Designing a nanobody against a DUF2007 domain-containing protein from Weeksellaceae

Target sequence: MKNPVPVFESESEKEIITVKALLEDAGIAVTDSGADHPKEDNGLASLFVDLPDEARAFKIIDAWLQENESE

Starting nanobody, numbered sequentially along the chain: QVQLVESGGGLVQAGDSLRLSCAASGRIRSNYVLAWFRQAPGKEREFVAAIRWIGSSTYYADSVRGRFTISKDNAKNTVNLRMNSLKSEDTAIYYCAALRPYAGDYIYDEEEYDYWGQGTQVTVSS

Backbone model:
Amino acid sequence: MKNPVPVFESESEKEIITVKALLEDAGIAVTDSGADHPKEDNGLASLFVDLPDEARAFKIIDAWLQENESE
Amino acid sequence: QVQLVESGGGLVQAGDSLRLSCAASGRIRSNYVLAWFRQAPGKEREFVAAIRWIGSSTYYADSVRGRFTISKDNAKNTVNLRMNSLKSEDTAIYYCAALRPYAGDYIYDEEEYDYWGQGTQVTVSS
């Protein structure tokens, strides 16, 4: 991953796993930062994609959030 | 649940710079889009600039591209608009707005924004 940018973060490991799988199913390479930055992460995990994939990732994430967000 | 308060407006001369801030109170999710709109006297409100709270995506209206810079400060829970090379046509009430994420290309449409501030006046005299 040459230019990683964050596209999602959550306190919920379940959300991280779900969103990571959605992005990977779409062919987007994903890096999970939770294991790499425990001190600075402070319990939040982040998903990173390569910069050229950012727009596609947001489209997928936004659709997922729309279906799963409490009104 | 989210309240937005703009500050930093004022009277400046053409060619001057000005920095607007939008302070958010309440819960801002990392995937929200924060934007600035403006409304000049006798005109419809128009999109100025937007930034996603997470990531690096920024968006600008053609009329301000290269002159205005939107940025965020996560520690202060603020979004900022630095306006350089101001012109008289930049005179307007500037509004901060927040958009919950939805599918589609909707960032430019004021109808899609859920939360709005009260606005701050920017006046650029010639």

Every structure and every effect on binding described here is a computational prediction, and none has been measured.

1. I54Y is predicted to bind worse than the baseline, the best design so far, which here is the starting nanobody. The binder's Ile54, in CDR2, rests against the target's strand from Pro6 to Glu9 and against Phe58 on a helix. With tyrosine, the complex cannot be modelled reliably, so the new contacts are unknown. A long, flat ring is plausibly too much for a space that suits a compact, branched side chain.

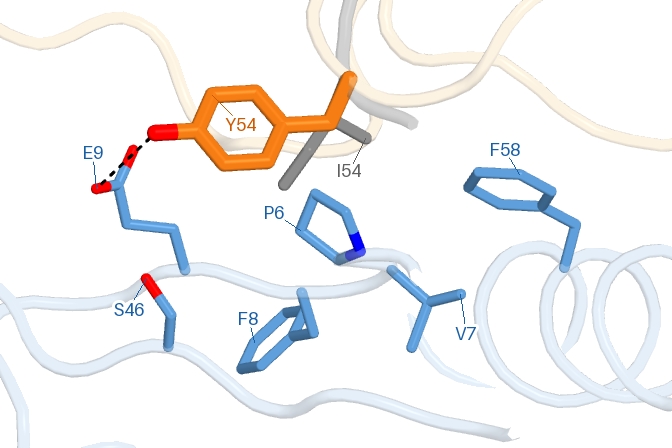
I54Y beside target Pro6 to Glu9, Ser46 and Phe58, with the old side chain in gray, the new one in orange and the target's residues in blue. Throughout, dashed lines are the polar contacts of just the one model drawn; some don't hold up in repeat predictions, and the text doesn't count them.

2. The predicted effect of I54P is to reduce binding relative to the baseline, and again no dependable arrangement of the two proteins emerges. Proline is nonpolar, but its ring folds back onto the backbone and constrains the loop. It probably cannot span the gap between the target's strand and Phe58 as isoleucine does.

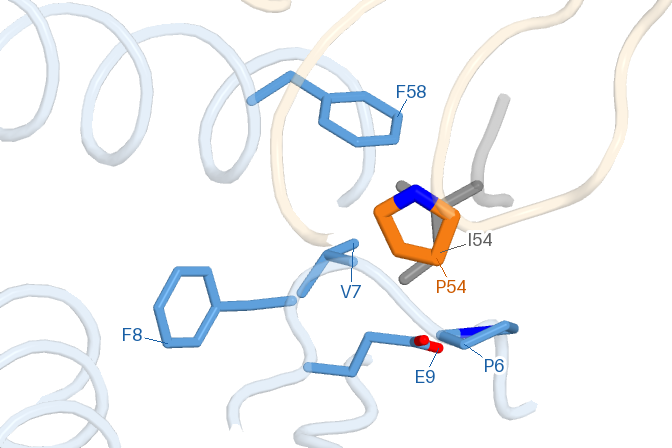
I54P with target Pro6, Val7, Phe8, Glu9 and Phe58.

3. The Y102Q variant's predicted affinity stays about level with the baseline. In the binder's CDR3, Tyr102 lies against target Gln66, whereas glutamine only grazes Asp62 and Gln66. Elsewhere, binder Arg29 gains a salt bridge to target Glu15. Either the aromatic ring contributes little or the new bridge offsets its loss. The swap is not kept.

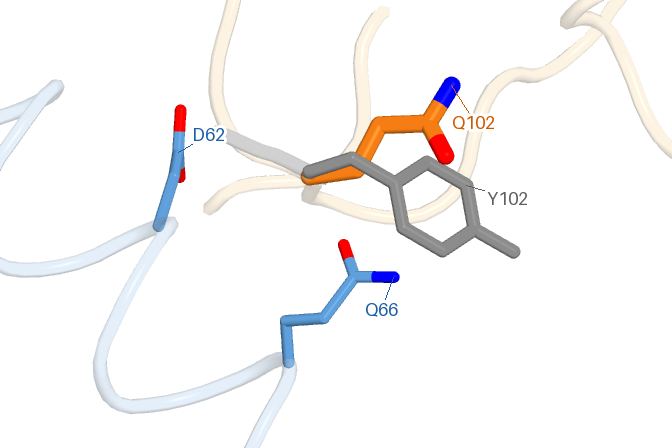
Y102Q with target Asp62 and Gln66.

4. With S30W, the modelled affinity falls. The binder's Ser30, in CDR1, sits against target Glu9, and the tryptophan variant has no trustworthy placement on the target. Putting the largest side chain where a very small one already makes contact likely crowds this edge of the interface.

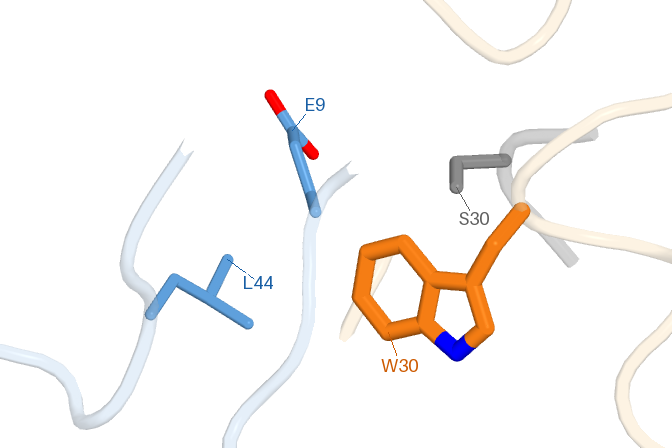
S30W with target Glu9 and Leu44.

5. If R52N is made, the binder is expected to bind worse. Its Arg52, in CDR2, does two jobs: it lies against target Phe58 and forms a salt bridge with Asp62 on the same helix. The variant's binding geometry is uncertain, but asparagine is short and neutral and seems ill equipped for either job.

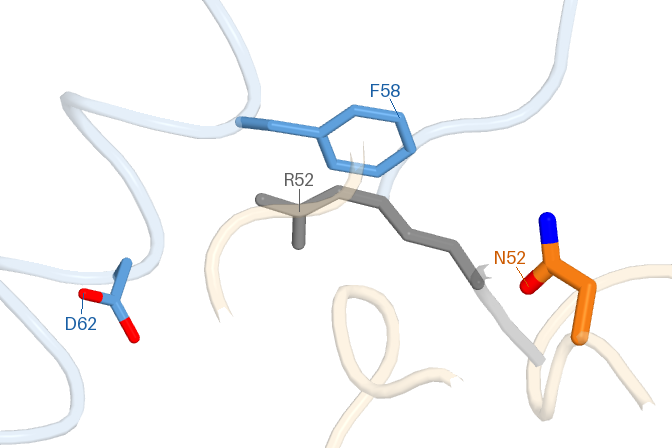
R52N with target Phe58 and Asp62.

6. For S57D, the computational call is worse. The binder's Ser57, in CDR2, forms a hydrogen bond with target Glu54. Aspartate would put a negative charge beside that carboxylate and near the nonpolar ring of Phe58. Repulsion is a reasonable explanation, though there is no reliable model of the complex in which to check it.

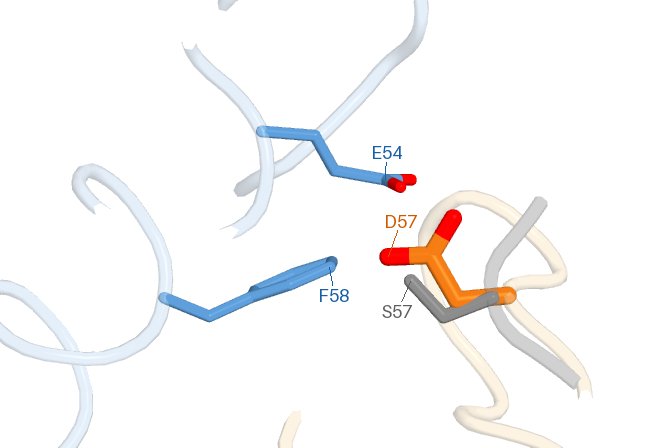
S57D, overlaid on the baseline's pose, with target Glu54 and Phe58.

7. I54A reduces predicted binding and leaves the binder without a well-defined position on the target. Alanine retains only a methyl group where isoleucine reaches target Pro6 to Glu9 and Phe58. Taken with the tyrosine variant, this suggests a site that tolerates neither underfilling nor overfilling.

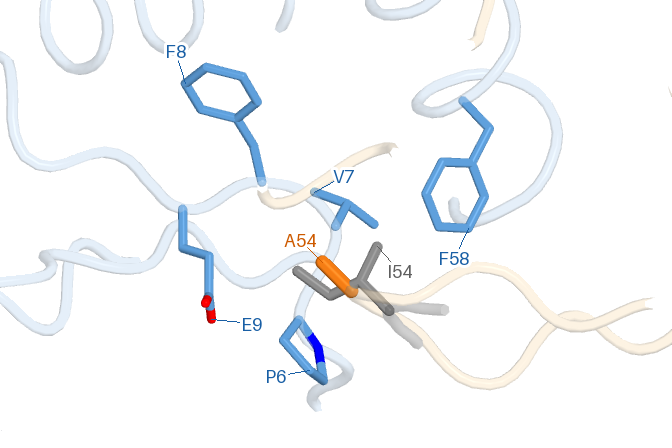
I54A with target Pro6, Val7, Phe8, Glu9 and Phe58.

8. The predicted affinity of R52Y+S56N sinks below the baseline. Tyrosine removes the positive charge that binder Arg52 offers target Asp62. Asparagine replaces Ser56 in CDR2, which hydrogen-bonds to target Glu54 through both backbone and side chain. The modelled complex is too uncertain to show what survives, and because the swaps come together, neither can be blamed individually.

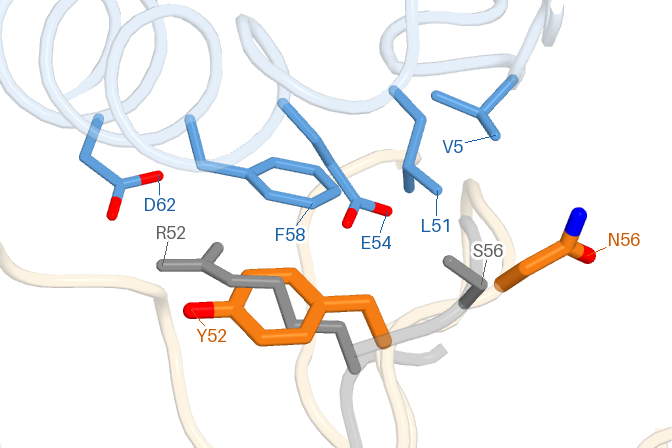
R52Y+S56N with target Val5, Leu51, Glu54, Phe58 and Asp62.

9. With R52K+G55V, predicted affinity drops, and the docking is again unresolved. The binder's Gly55, in CDR2, makes a backbone-to-backbone hydrogen bond with target Pro6. Valine adds bulk and restricts the backbone angles available at this close approach, while lysine alters the group presented to target Phe58 and Asp62. Either change could be responsible.

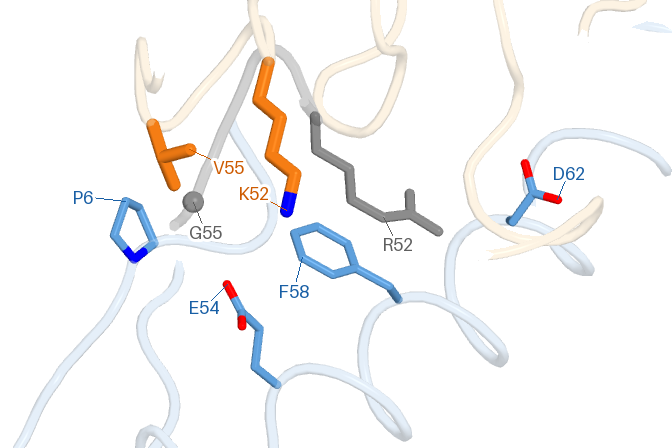
R52K+G55V with target Pro6, Glu54, Phe58 and Asp62.

10. R52K alone is also expected to bind worse, with no credible bound structure. Positive charge is evidently not enough. Arginine's flat guanidinium group can lie against a ring like target Phe58 while donating hydrogen bonds to Asp62, a combination that lysine probably reproduces poorly. Since this swap is harmful by itself, the previous variant tells us little about G55V.

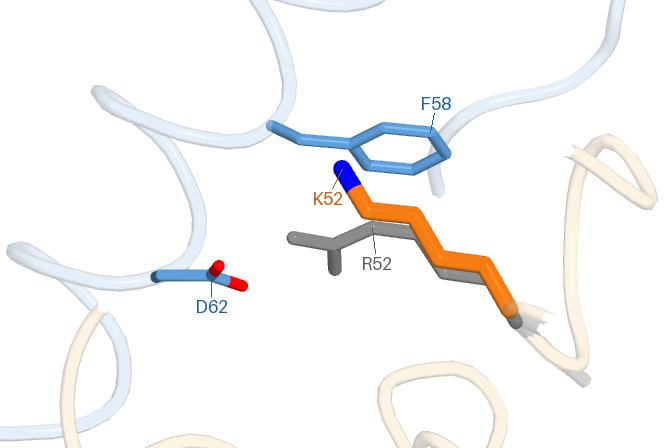
R52K, overlaid on the baseline's pose, with target Phe58 and Asp62.

11. I54N is called worse in the prediction, and its contacts cannot be assigned with confidence. Asparagine is not far from isoleucine in size, but its amide needs hydrogen-bond partners. The largely nonpolar surface around target Pro6, Val7, Phe8 and Phe58 is unlikely to repay the cost of taking that amide out of water.

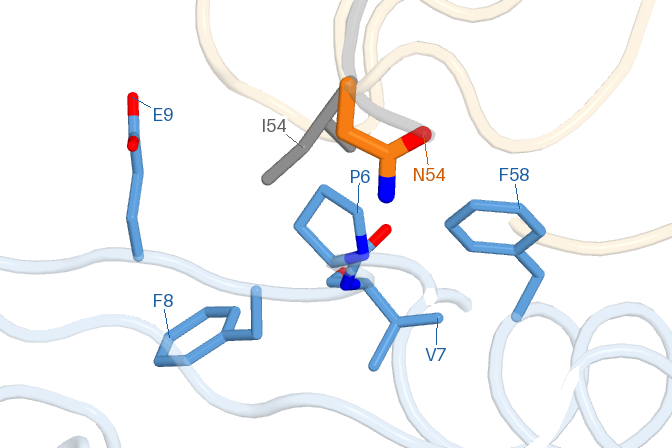
I54N, overlaid on the baseline's pose, with target Pro6, Val7, Phe8, Glu9 and Phe58.

12. S56T improves predicted binding. Threonine preserves the binder's backbone and side-chain hydrogen bonds to target Glu54, so the contacts alone do not explain the gain. Its extra methyl group may steady the hydroxyl or fill a little space near target Val5 and Leu51. This variant becomes the baseline.

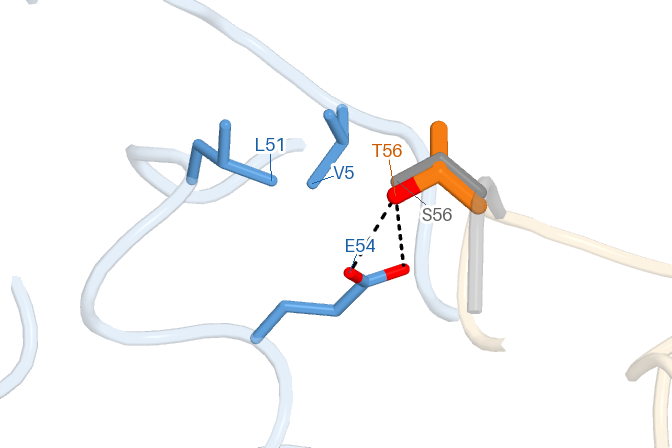
S56T with target Val5, Leu51 and Glu54.

13. The predicted affinity of S57I+P101R rises above the baseline. Binder position 57 trades its hydrogen bond to target Glu54 for nonpolar contact with Glu54, Ala55 and Phe58. In CDR3, Pro101 had rested on target Asp62, whereas Arg101 reaches Glu69 and forms a salt bridge. Other contacts shift too: binder Tyr102 meets target Leu65, and the backbone of binder Gly104 bonds to Asp62. Binder Asn31 leaves Leu65, and Ala103 loses its backbone bond to Gln66. Covering a nonpolar patch and pairing with an acid could both help, and this variant cannot separate them. Both swaps join S56T in the baseline.

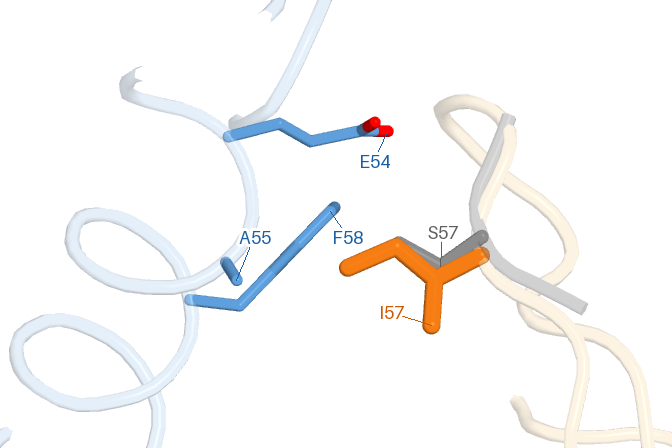
S57I with target Glu54, Ala55 and Phe58.

14. With I54V, modelled affinity falls sharply. Valine is only one carbon smaller than isoleucine and still touches target Pro6, Val7, Glu9 and Phe58, but it no longer reaches Phe8. Binder Asn31 regains target Leu65, while Tyr102 loses it and Gly104 loses its bond to Asp62. The size of the penalty suggests that isoleucine's exact fit helps seat the whole binder.

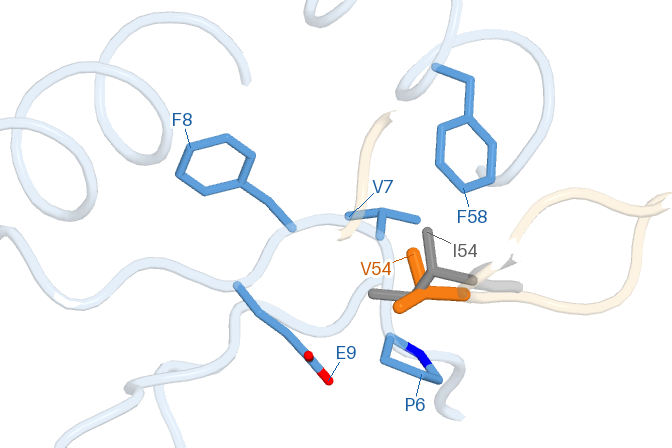
I54V with target Pro6, Val7, Phe8, Glu9 and Phe58.

15. If T56Y is made, the binder is expected to bind far worse. Tyrosine keeps the backbone hydrogen bond to target Glu54 and adds contact with Val5, but the side-chain bond to Glu54 disappears. So does a distant salt bridge between binder Arg27 and target Glu11. The position appears to need a hydroxyl close to the backbone, as in serine or threonine, and tyrosine carries its hydroxyl too far out.

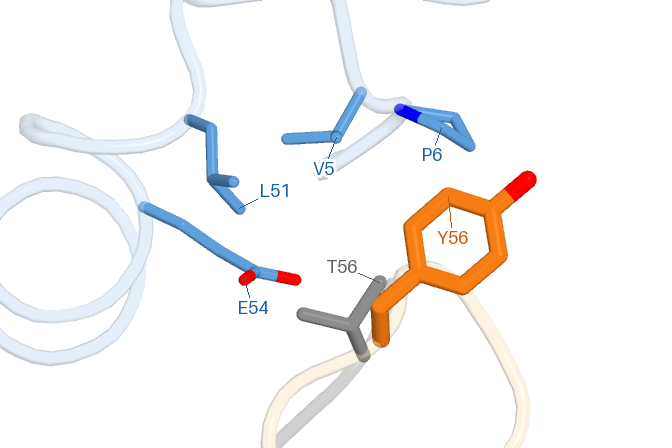
T56Y with target Val5, Pro6, Leu51 and Glu54.

16. For I57T, the computational call is much worse. Threonine restores a hydrogen bond to target Glu54 but gives up isoleucine's snug contact with Glu54, Ala55 and Phe58. Binder Gly104 also loses its backbone bond to target Asp62. Nonpolar coverage seems worth more here than a hydrogen bond. This supports a role for Ile57 in the gain from S57I+P101R, while leaving the contribution of Arg101 open.

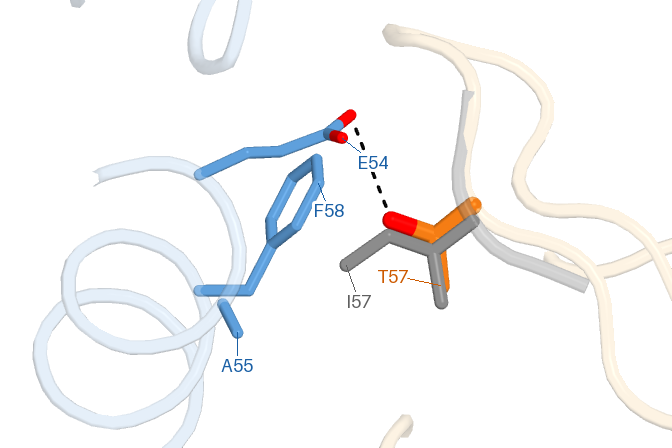
I57T with target Glu54, Ala55 and Phe58.

17. Y102P improves predicted binding over the baseline. Binder Tyr102 had lain against target Leu65 and Gln66, whereas proline settles on Asp62. The bond from binder Gly104 to Asp62 is lost, but CDR1 engages more fully: Arg29 pairs with target Glu15, Ser30 touches Phe8, and Asn31 returns to Leu65. Proline may stiffen CDR3 in a shape that lets CDR1 sit better. The Glu15 bridge is unlikely to be the whole explanation, since Y102Q also produced it without a predicted gain. The swap is kept.

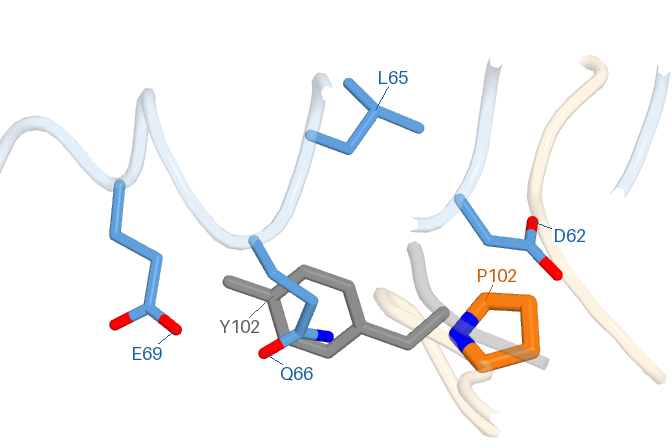
Y102P with target Asp62, Leu65, Gln66 and Glu69.

The best design overall is S56T+S57I+P101R+Y102P. It is predicted to bind far better than the starting nanobody, and its interface is modelled with confidence.

Final sequence: QVQLVESGGGLVQAGDSLRLSCAASGRIRSNYVLAWFRQAPGKEREFVAAIRWIGTITYYADSVRGRFTISKDNAKNTVNLRMNSLKSEDTAIYYCAALRRPAGDYIYDEEEYDYWGQGTQVTVSS

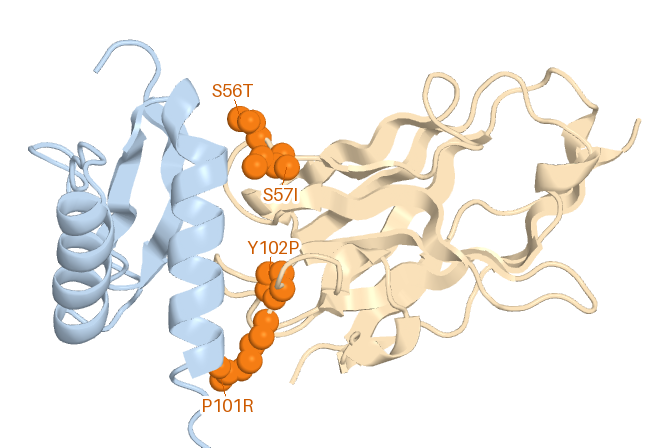
The whole final complex, with the target in pale blue, the binder in pale orange and the side chains that differ from the start as orange spheres.

The predictions favor a binder whose CDR2 fits closely between the target's Pro6 to Glu9 strand and the helix bearing Glu54, Phe58 and Asp62. Binder position 54 wants isoleucine, since larger, smaller, polar and cyclic replacements all fare worse. Position 52 wants arginine to engage target Phe58 and Asp62 together, and even lysine falls short. Position 56 favors a small hydroxyl-bearing side chain, preferably threonine, directed at target Glu54. Position 57 favors nonpolar isoleucine over target Ala55 and Phe58. Binder Gly55 supplies a backbone bond to target Pro6, though it is never varied alone.

Around this core, the predictions favor proline at binder position 102 and a small residue at 30, where serine touches target Phe8 and Glu9 and bonds to the Glu9 backbone. Binder Arg29 pairs with target Glu15. Arg101 is compatible with the gains, but in the final model it hydrogen-bonds to the backbone of target Leu65 and, through its own backbone, to Gln66, so its earlier salt bridge to Glu69 appears dispensable. The predictions argue against bulky aromatics at binder positions 30, 54 and 56, an acidic side chain at 57, and any trimming of the isoleucines at 54 and 57.